# Mutating an antibody Fv against a winged helix-turn-helix protein

The starting design is an antibody Fv, a pair of heavy and light variable domains. Its target is a winged helix-turn-helix domain-containing protein from Bacteroidaceae, possibly just one domain of it.

Target: MTLHEAMIEVLKEKKSPMTTKEIAEQLNQNKLYEKKDKSPIKASQIQIRAYNYKHLFVMEGNNISLKSN

Starting design: VH: QVQLQQPGSELVRPGASVKLSCKASGYFFNSDEIHWVKQRPGQGLEWIGNIDTDDDEINYNEKFKRKATLTVDTSSNTAYMELSSLTSEDSAVYFCTVTLLFYWGQGTSVTVSS VL: DVVMTQTPLSLPVSLGDQASISCRSSQSFRKSILSLFLHWYLQKPGQSPKLLIYKVSERYSGVPDRFSGSGSGTDFTLKISRVEAEDLGVYFCSQSRSSRVTFGGGTKLEIK

Here is the predicted structure of the unmutated complex.
């Protein structure tokens, strides 16, 4: 599962916006996505992935939600 | 504006290797997947593989696993694909594409000629 | 891997006609994020593919509203309500689920 796919799954389950920190904490707990070296996922990685993938995510400050159709 | 710069063409000999570059700008290169795609003249698109800049995880199409080697240099915002042991079958246009195939380079035309 | 089967291979039209292009996947995209990764492209000679439709039905920025996408499960369709000369070229569908990409074989939209 890719980082952006795991972000989508977490946001779909929550059904509301989450902060970059909350998403990183959830991914570190549920292990839907893991780095090859097993290091913790940081909120900054979540922020950059969401910023680059604007067709999937809406960012308002540190809050991330799924882009609605 | 996301832009991907690729060299226009490469002329190479059979049996040699070539390293193709894809320089990105207009977004944050250090958290994305960079995909590479082959298109032979008059033919469709073949996915070669990708590299994730967040964790350096690489996925290859099995067909290209012994042909292509994917790397990135995040300090220069550049992705590379090295093609080894070139034959006429490797003559094609090679695209890089990012952000779930939203943005595409213009492609590098590789000609393998004796 | 997911196989994307695209039909027709060639679609001759007159300007002003409606055009319809089909893409079938070997795996269902019903209840999942997987439909988020089904896209349509137009490629003109000597150019790279250009994104038209993403997430099955969303028009990319600058794409005219005569283009529409639809579908679910294994069946997806791109429609052009009134073909214009700038629409001619080869159309591809793609899927990029789980970092693995497959493309449809392409449909050449050309003048009769």
């Amino acid at each position: 599962m890719t980082l952006h796919e795991a972000m989508i799954e977490v946001l779909k389950e929550k059904k509301s916006p989450m902060t970059t920190k909350e998403i990183a904490e959830q991914l570190n707990q549920n292990k839907l996505y893991e780095k090859k070296d097993k290091s913790p996922i940081k909120a900054s990685q979540i922020q950059i992935r969401a910023y680059n993938y604007k067709h999937l995510f809406v960012m308002e400050g540190n809050n991330i939600s799924l882009k609605s159709n | 504006q996301v832009q991907l710069q690729q060299p226009g063409s490469e002329l190479v000999r059979p049996g040699a290797s070539v390293k193709l570059s894809c320089k990105a700008s207009g977004y944050f290169f250090n958290s994305d997947e960079i995909h590479w795609v082959k298109q032979r003249p008059g033919q469709g698109l073949e996915w070669i593989g990708n590299i994730d800049t967040d964790d350096d995880e690489i996925n290859y199409n099995e067909k290209f696993k012994r042909k292509a080697t994917l790397t990135v240099d995040t300090s220069s915002n550049t992705a590379y694909m090295e093609l080894s042991s070139l034959t006429s079958e490797d003559s094609a246009v090679y695209f890089c594409t990012v952000t779930l195939l939203f943005y595409w380079g213009q492609g590098t035309s590789v000609t393998v000629s004796s | 891997d997911v196989v994307m089967t695209q039909t027709p291979l060639s679609l001759p039209v007159s300007l002003g006609d409606q055009a319809s292009i089909s893409c079938r996947s070997s795996q269902s995209f019903r209840k999942s994020i997987l439909s988020l990764f089904l896209h349509w492209y137009l490629q003109k000679p000597g150019q790279s593919p250009k994104l038209l439709i993403y997430k099955v039905s969303e028009r990319y920025s600058g794409v005219p509203d005569r283009f529409s996408g639809s579908g679910s499960g294994t069946d997806f369709t791109l429609k052009i309500s009134r073909v214009e000369a700038e629409d001619l070229g080869v159309y591809f569908c793609s899927q990029s689920r789980s970092s693995r990409v497959t493309f449809g074989g392409g449909t050449k939209l050309e003048i009769k």

All structures and binding outcomes here are computed predictions; none comes from an assay. Binder residues carry the prefix H: or L: and are numbered sequentially along each chain. Residues without a prefix belong to the target.

CDR-H1 lies against the target helix bearing Ile48, Arg49, Tyr51 and Asn52. Aspartates in CDR-H2 reach Arg49, Gln45 and Tyr33, while CDR-H3 packs against His4 and the loop containing Tyr53, His55 and Leu56. The light chain also meets His55, along with His4, Glu5 and Ile8 on the N-terminal helix.

Each mutant is made from, and compared with, the best design so far, called the baseline.

## H:T99D

The predicted effect of H:T99D, in CDR-H3, is negative. Aspartate keeps the threonine's packing on Tyr53 and adds a hydrogen bond to His55, but H:Phe28 loses its packing on Ile48. The new bond may not repay the cost of placing a charge here. The baseline stays.

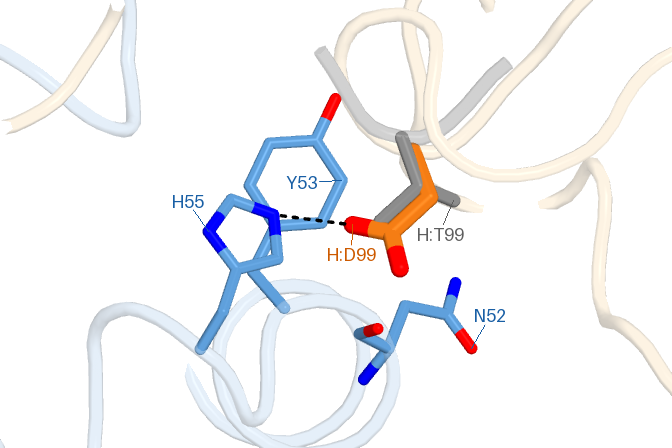
H:T99D near Asn52, Tyr53 and His55, with the old side chain gray, the new one orange and target residues blue. In every panel, a dashed line is a polar contact in that particular model; some don't hold up in repeat predictions, and the text doesn't count them.

## H:S31N

With H:S31N, in CDR-H1, the antibody is more likely to bind, by the model. Serine packs on Ile48 and hydrogen-bonds to Arg49. Asparagine does both, and also packs on Arg49 and hydrogen-bonds to the backbone of Gln45. The longer polar side chain seems to fit this helix better, even though H:Asp54 loses its salt bridge with Arg49. This mutant becomes the baseline.

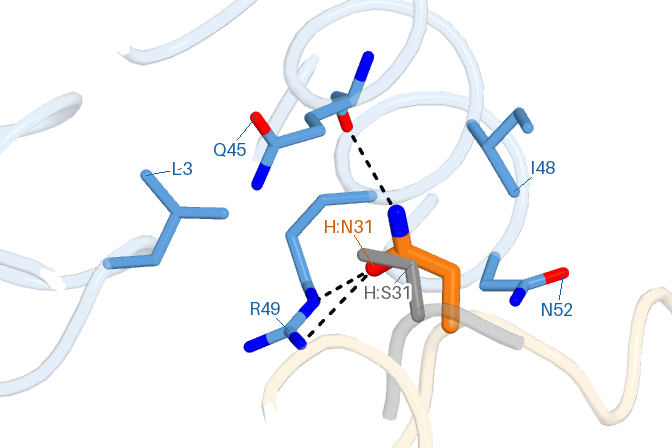
H:S31N beside Gln45, Ile48, Arg49 and Asn52.

## H:E33D/L:K55T

Together, H:E33D and L:K55T leave predicted binding about the same. Both acids at H:33 only graze His4 and Tyr53. In CDR-L2, threonine gives up the lysine's hydrogen bond to the His55 backbone, while H:Leu100 gains packing on Leu56 and L:Phe37 on Ile8. These changes may offset each other. Neither mutation is kept.

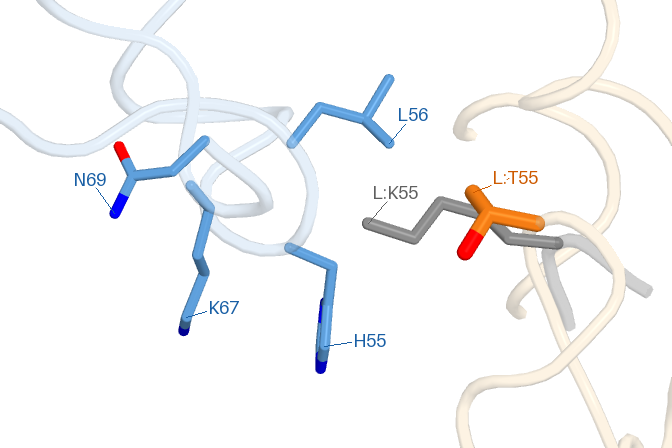
L:K55T with His55, Leu56, Lys67 and Asn69.

## L:I33L

L:I33L makes no appreciable predicted difference. This CDR-L1 residue brushes Ile8 and Glu9 as either isoleucine or leucine, so rearranging its branches probably matters little. The baseline keeps isoleucine.

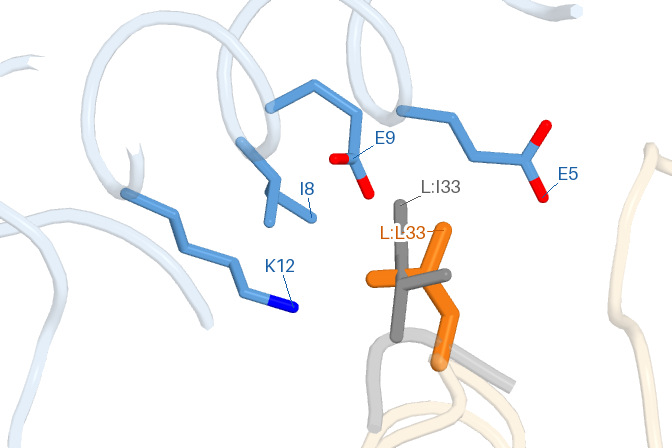
L:I33L near Glu5, Ile8, Glu9 and Lys12.

## L:E58T

The model finds L:E58T about as likely to bind as the baseline. In CDR-L2, threonine turns a faint contact with Asn69 into a hydrogen bond, and packing appears between H:Glu33 and His4 and between H:Leu100 and Leu56. These additions bring no evident benefit, perhaps in part because Asn69 ends the target chain and may be mobile. The mutation is dropped.

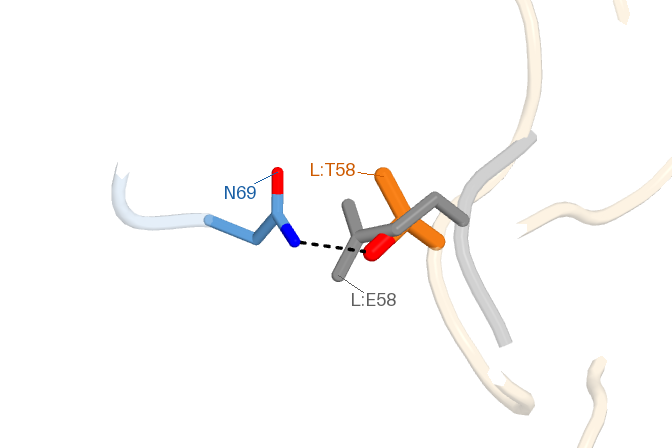
L:E58T next to Asn69.

## L:F37Y/L:S98N

The pair L:F37Y/L:S98N is less likely to bind, by the model. In CDR-L1, phenylalanine packs on His4 and Glu5, whereas tyrosine keeps only Glu5. In CDR-L3, asparagine preserves the serine's backbone hydrogen bond to Glu5. Elsewhere, L:Lys55 loses its bond to the His55 backbone. Both side chains grow and might fit less comfortably, but neither can be singled out. Both are discarded.

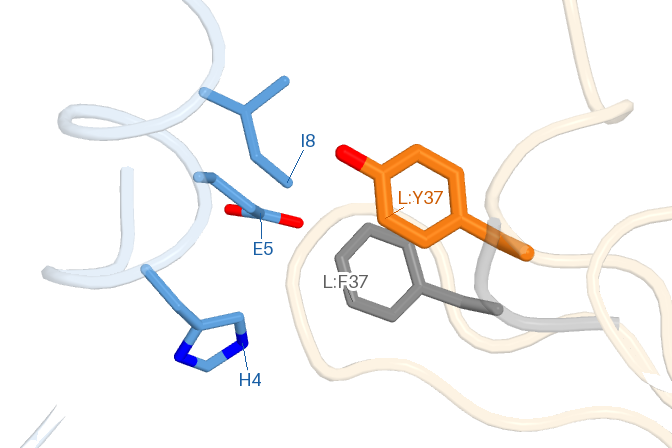
L:F37Y against His4, Glu5 and Ile8.

## H:D52Q/L:F37T

For H:D52Q/L:F37T, the predicted effect is neutral. Glutamine in CDR-H2 loses the salt bridge with Arg49, and threonine loses the ring's packing on His4 and Glu5. Neither finds a stable partner. H:Asp55 trades its hydrogen bond to Tyr33 for packing on Lys36.

The contacts do not explain why these losses are tolerated. The result does suggest that lost His4 packing alone is not what hurts the previous mutant. The baseline is unchanged.

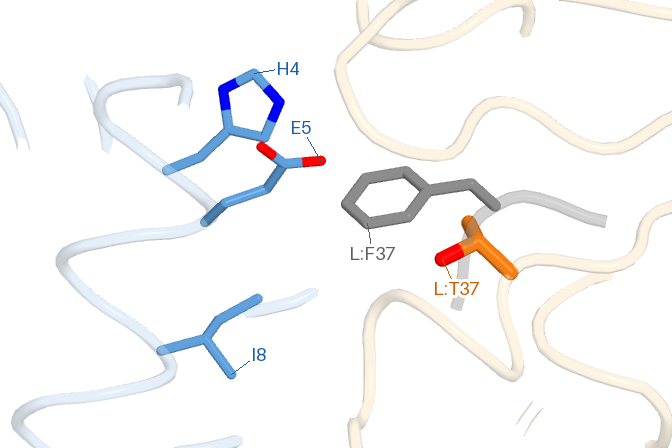
L:F37T with His4, Glu5 and Ile8.

## H:N31M

H:N31M has a negative predicted effect. Methionine packs on Gln45 and Ile48, and its backbone bonds to Arg49 and Asn52. However, its side chain cannot reproduce the amide's hydrogen bonds to Arg49 and the Gln45 backbone. Packing seems a poor substitute for those bonds, and asparagine stays.

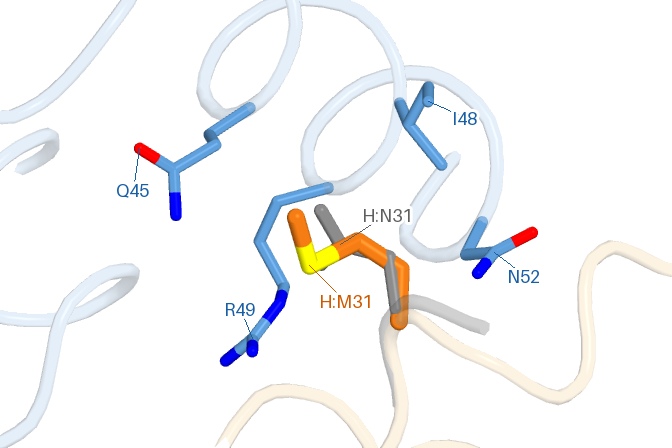
H:N31M among Gln45, Ile48, Arg49 and Asn52.

## H:F102L/L:S32N

Predicted binding holds steady with H:F102L/L:S32N. Leucine in CDR-H3 packs on His55 as phenylalanine does, suggesting that this contact needs no aromatic ring. In CDR-L1, asparagine only skims Lys12, to which the baseline's serine hydrogen-bonds. Neither change is carried forward.

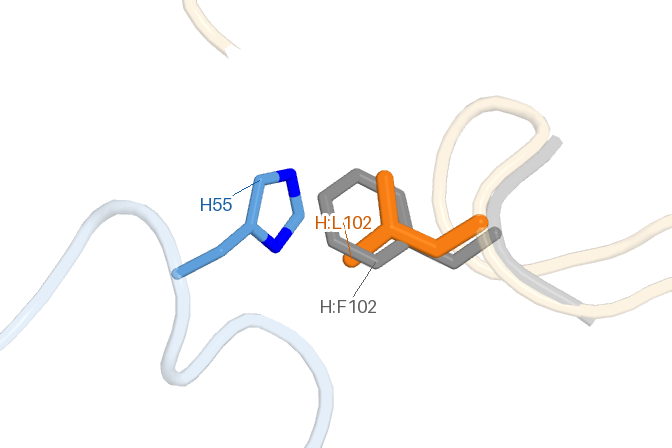
H:F102L beside His55.

## H:D55M

By the model, H:D55M makes the antibody less likely to bind. This CDR-H2 aspartate hydrogen-bonds to Tyr33, while methionine instead packs on Leu3, Tyr33 and Lys35. An acid may better suit a spot close to the lysines of this target loop. The lost bond alone is a doubtful explanation, since H:D52Q/L:F37T also loses it with no net change. Aspartate is retained.

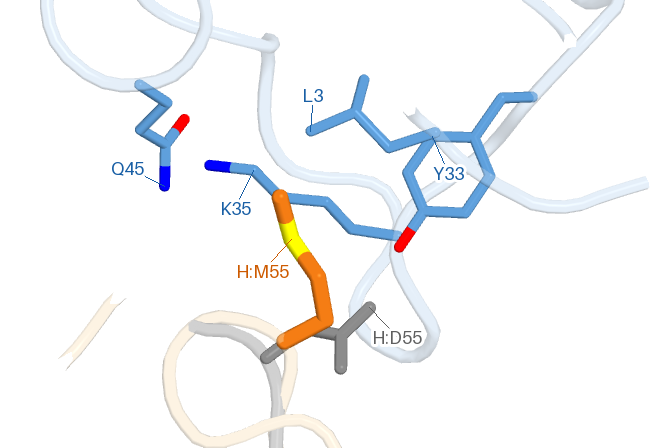
H:D55M near Leu3, Tyr33, Lys35 and Gln45.

## H:F28I

The predicted effect of H:F28I is negative. Like phenylalanine, isoleucine packs on Ile48 and Tyr51 and bonds to Asn52 through its backbone, but neighboring H:Tyr27 no longer packs on Asn52. The broad ring may cover the helix better, or support the shape of CDR-H1 in a way that a smaller, branched side chain cannot. Phenylalanine stays.

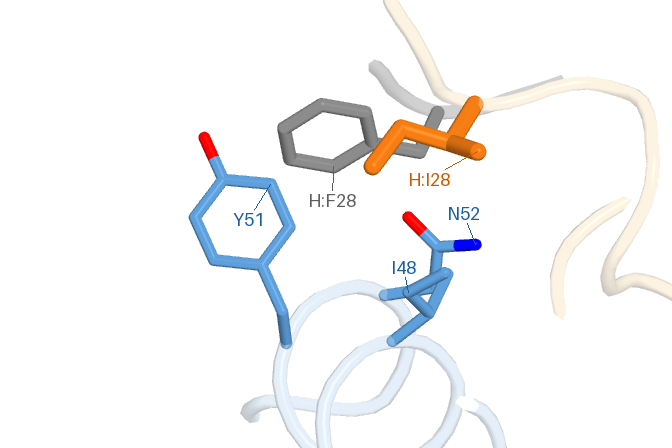
H:F28I against Ile48, Tyr51 and Asn52.

## H:L100D/L:I33L

Combining H:L100D with L:I33L gives a positive predicted effect. Aspartate in CDR-H3 gives up the leucine's packing on His4, keeps that on Tyr53 and His55, and adds a hydrogen bond to His55. In CDR-H2, H:Asp54 gains a hydrogen bond to Tyr33, and H:Asp55 packs on it. L:Leu33 remains at the fringe of the interface.

Because L:I33L alone is neutral on the same baseline, the gain probably comes from H:L100D. Aspartate at H:99 also bonds to His55 yet fares worse, so placement of the acid appears to matter. Both mutations enter the baseline.

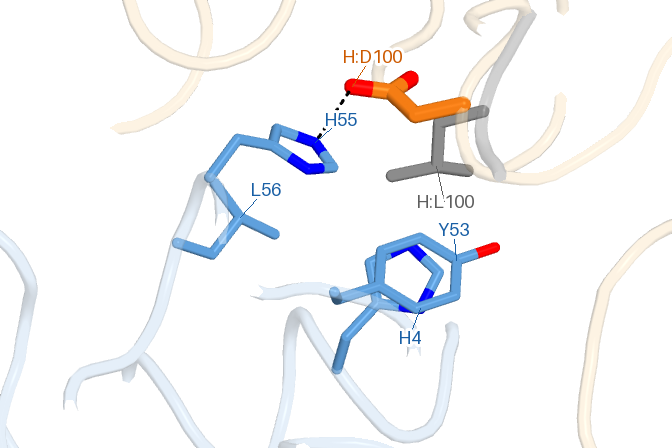
H:L100D with His4, Tyr53, His55 and Leu56.

## H:D32Y/L:Y54R

H:D32Y/L:Y54R is far less likely to bind, by the model. In the baseline, H:Asp32 of CDR-H1 packs on and hydrogen-bonds to Tyr53, and the framework residue L:Tyr54 packs on His55. The mutant has no reliable predicted placement on the target, so its contacts cannot be read. A bulky ring could crowd Tyr53, or arginine could be a poor neighbor for His55, but the two effects cannot be separated. Both mutations are rejected.

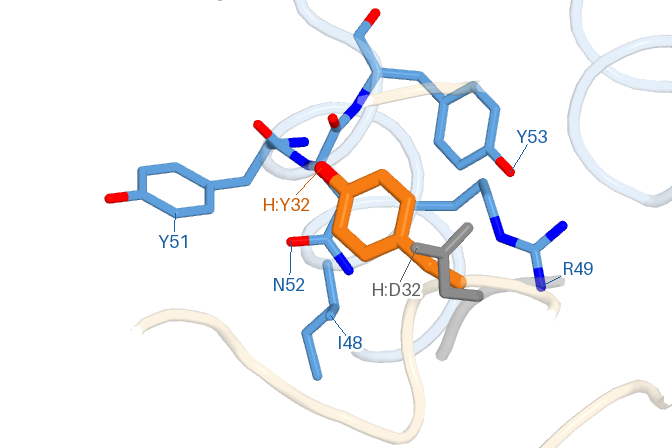
H:D32Y, laid onto the baseline's pose, near Ile48, Arg49, Tyr51, Asn52 and Tyr53.

## L:L33F

With L:L33F, the prediction is essentially unchanged. The larger ring packs on Glu5, Ile8 and Glu9, where leucine makes only glancing contact with the helix. L:Glu58 loses packing on Asn69. Since isoleucine, leucine and phenylalanine all fare alike, this position seems to contribute little. Leucine remains.

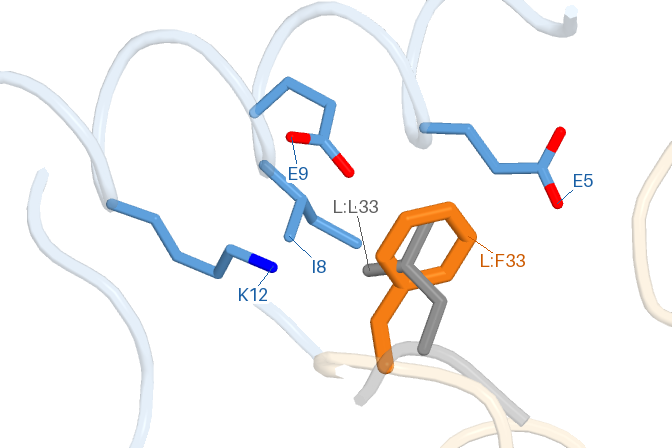
L:L33F alongside Glu5, Ile8, Glu9 and Lys12.

## H:D54F

H:D54F makes the antibody more likely to bind, by the model. The aspartate hydrogen-bonds to Tyr33 and Gln45. Phenylalanine packs on both and also reaches Leu3, Lys35 and Ile41. Burying this partly hydrophobic patch plausibly outweighs the lost bonds.

Elsewhere, H:Asn31 gains a backbone bond to Arg49, L:Leu33 packs on Lys12 and L:Leu36 on Leu56. H:Tyr27 loses packing on Asn52, as does H:Asp55 on Tyr33. This mutant is the new baseline.

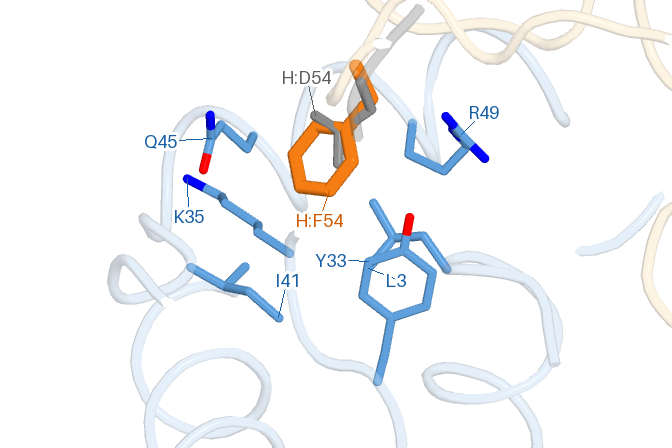
H:D54F among Leu3, Tyr33, Lys35, Ile41, Gln45 and Arg49.

## H:D56Y

The predicted effect of H:D56Y is negligible. Aspartate and tyrosine both make only fleeting contact with Lys36, so this CDR-H2 position probably lies too far out to matter. A new hydrogen bond from L:Lys55 to Asn69 brings no clear gain, and the mutation is not kept.

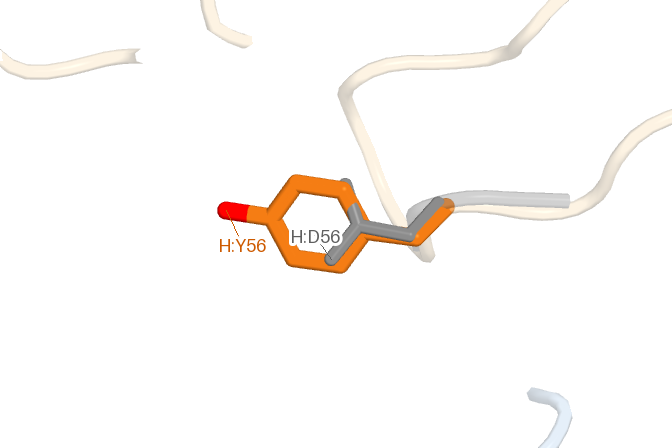
H:D56Y, with no target residue close enough to be drawn.

## H:F54L/L:R97F

For H:F54L/L:R97F, the predicted effect is positive. Leucine keeps the packing on Tyr33 and Gln45 but gives up Leu3, Lys35 and Ile41. Next door, H:Asp55 now packs on Lys36 and hydrogen-bonds to its backbone. In CDR-L3, phenylalanine packs on Glu5, which arginine hardly reaches despite its opposite charge. H:Tyr27 regains Asn52, while L:Leu33 loses its packing on Lys12.

A smaller side chain may let CDR-H2 settle better, the new ring may help, or both. Neither mutation is tested alone, and the pair is carried forward.

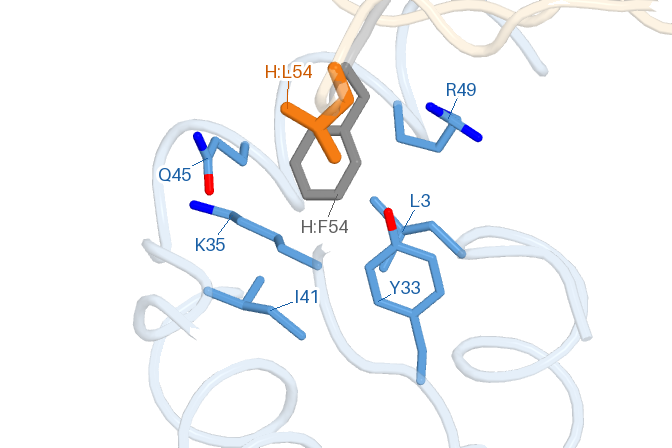
H:F54L with Leu3, Tyr33, Lys35, Ile41, Gln45 and Arg49.

## The resulting design

That last mutant is the best overall. Relative to the start, it carries H:S31N/H:D54L/H:L100D/L:I33L/L:R97F. By the model it is far more likely to bind, and its interface is predicted with confidence.

Final design: VH: QVQLQQPGSELVRPGASVKLSCKASGYFFNNDEIHWVKQRPGQGLEWIGNIDTLDDEINYNEKFKRKATLTVDTSSNTAYMELSSLTSEDSAVYFCTVTDLFYWGQGTSVTVSS VL: DVVMTQTPLSLPVSLGDQASISCRSSQSFRKSLLSLFLHWYLQKPGQSPKLLIYKVSERYSGVPDRFSGSGSGTDFTLKISRVEAEDLGVYFCSQSFSSRVTFGGGTKLEIK

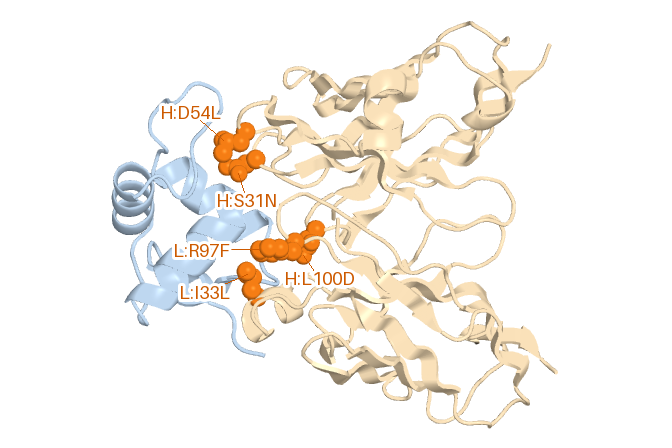
The whole final complex, with the target pale blue, the binder pale orange and side chains that differ from the start as orange spheres.

## What this target wants from a binder

Along the helix from Gln45 to Asn52, the predictions favor an aromatic ring at H:28, against Ile48 and Tyr51, and asparagine at H:31, bonding to Arg49 and the Gln45 backbone. Isoleucine at H:28 and methionine at H:31 are best avoided.

Near Tyr33 and Gln45, they favor a hydrophobic side chain at H:54: phenylalanine, or leucine when paired with L:Phe97 against Glu5. The adjacent H:55 does better as aspartate than as methionine.

At the Tyr53–His55 loop, they favor aspartate at H:100 but threonine over aspartate at H:99. H:Asp32 and L:Tyr54 are safest left alone, since replacing them together with tyrosine and arginine causes the largest predicted loss.

The N-terminal helix seems less selective, although L:F37Y/L:S98N is a pairing to avoid. The changes tried at L:33, L:58 and H:56 offer little. Across this interface, the predictions favor side chains suited to their particular spot, and extra contacts alone are an unreliable guide.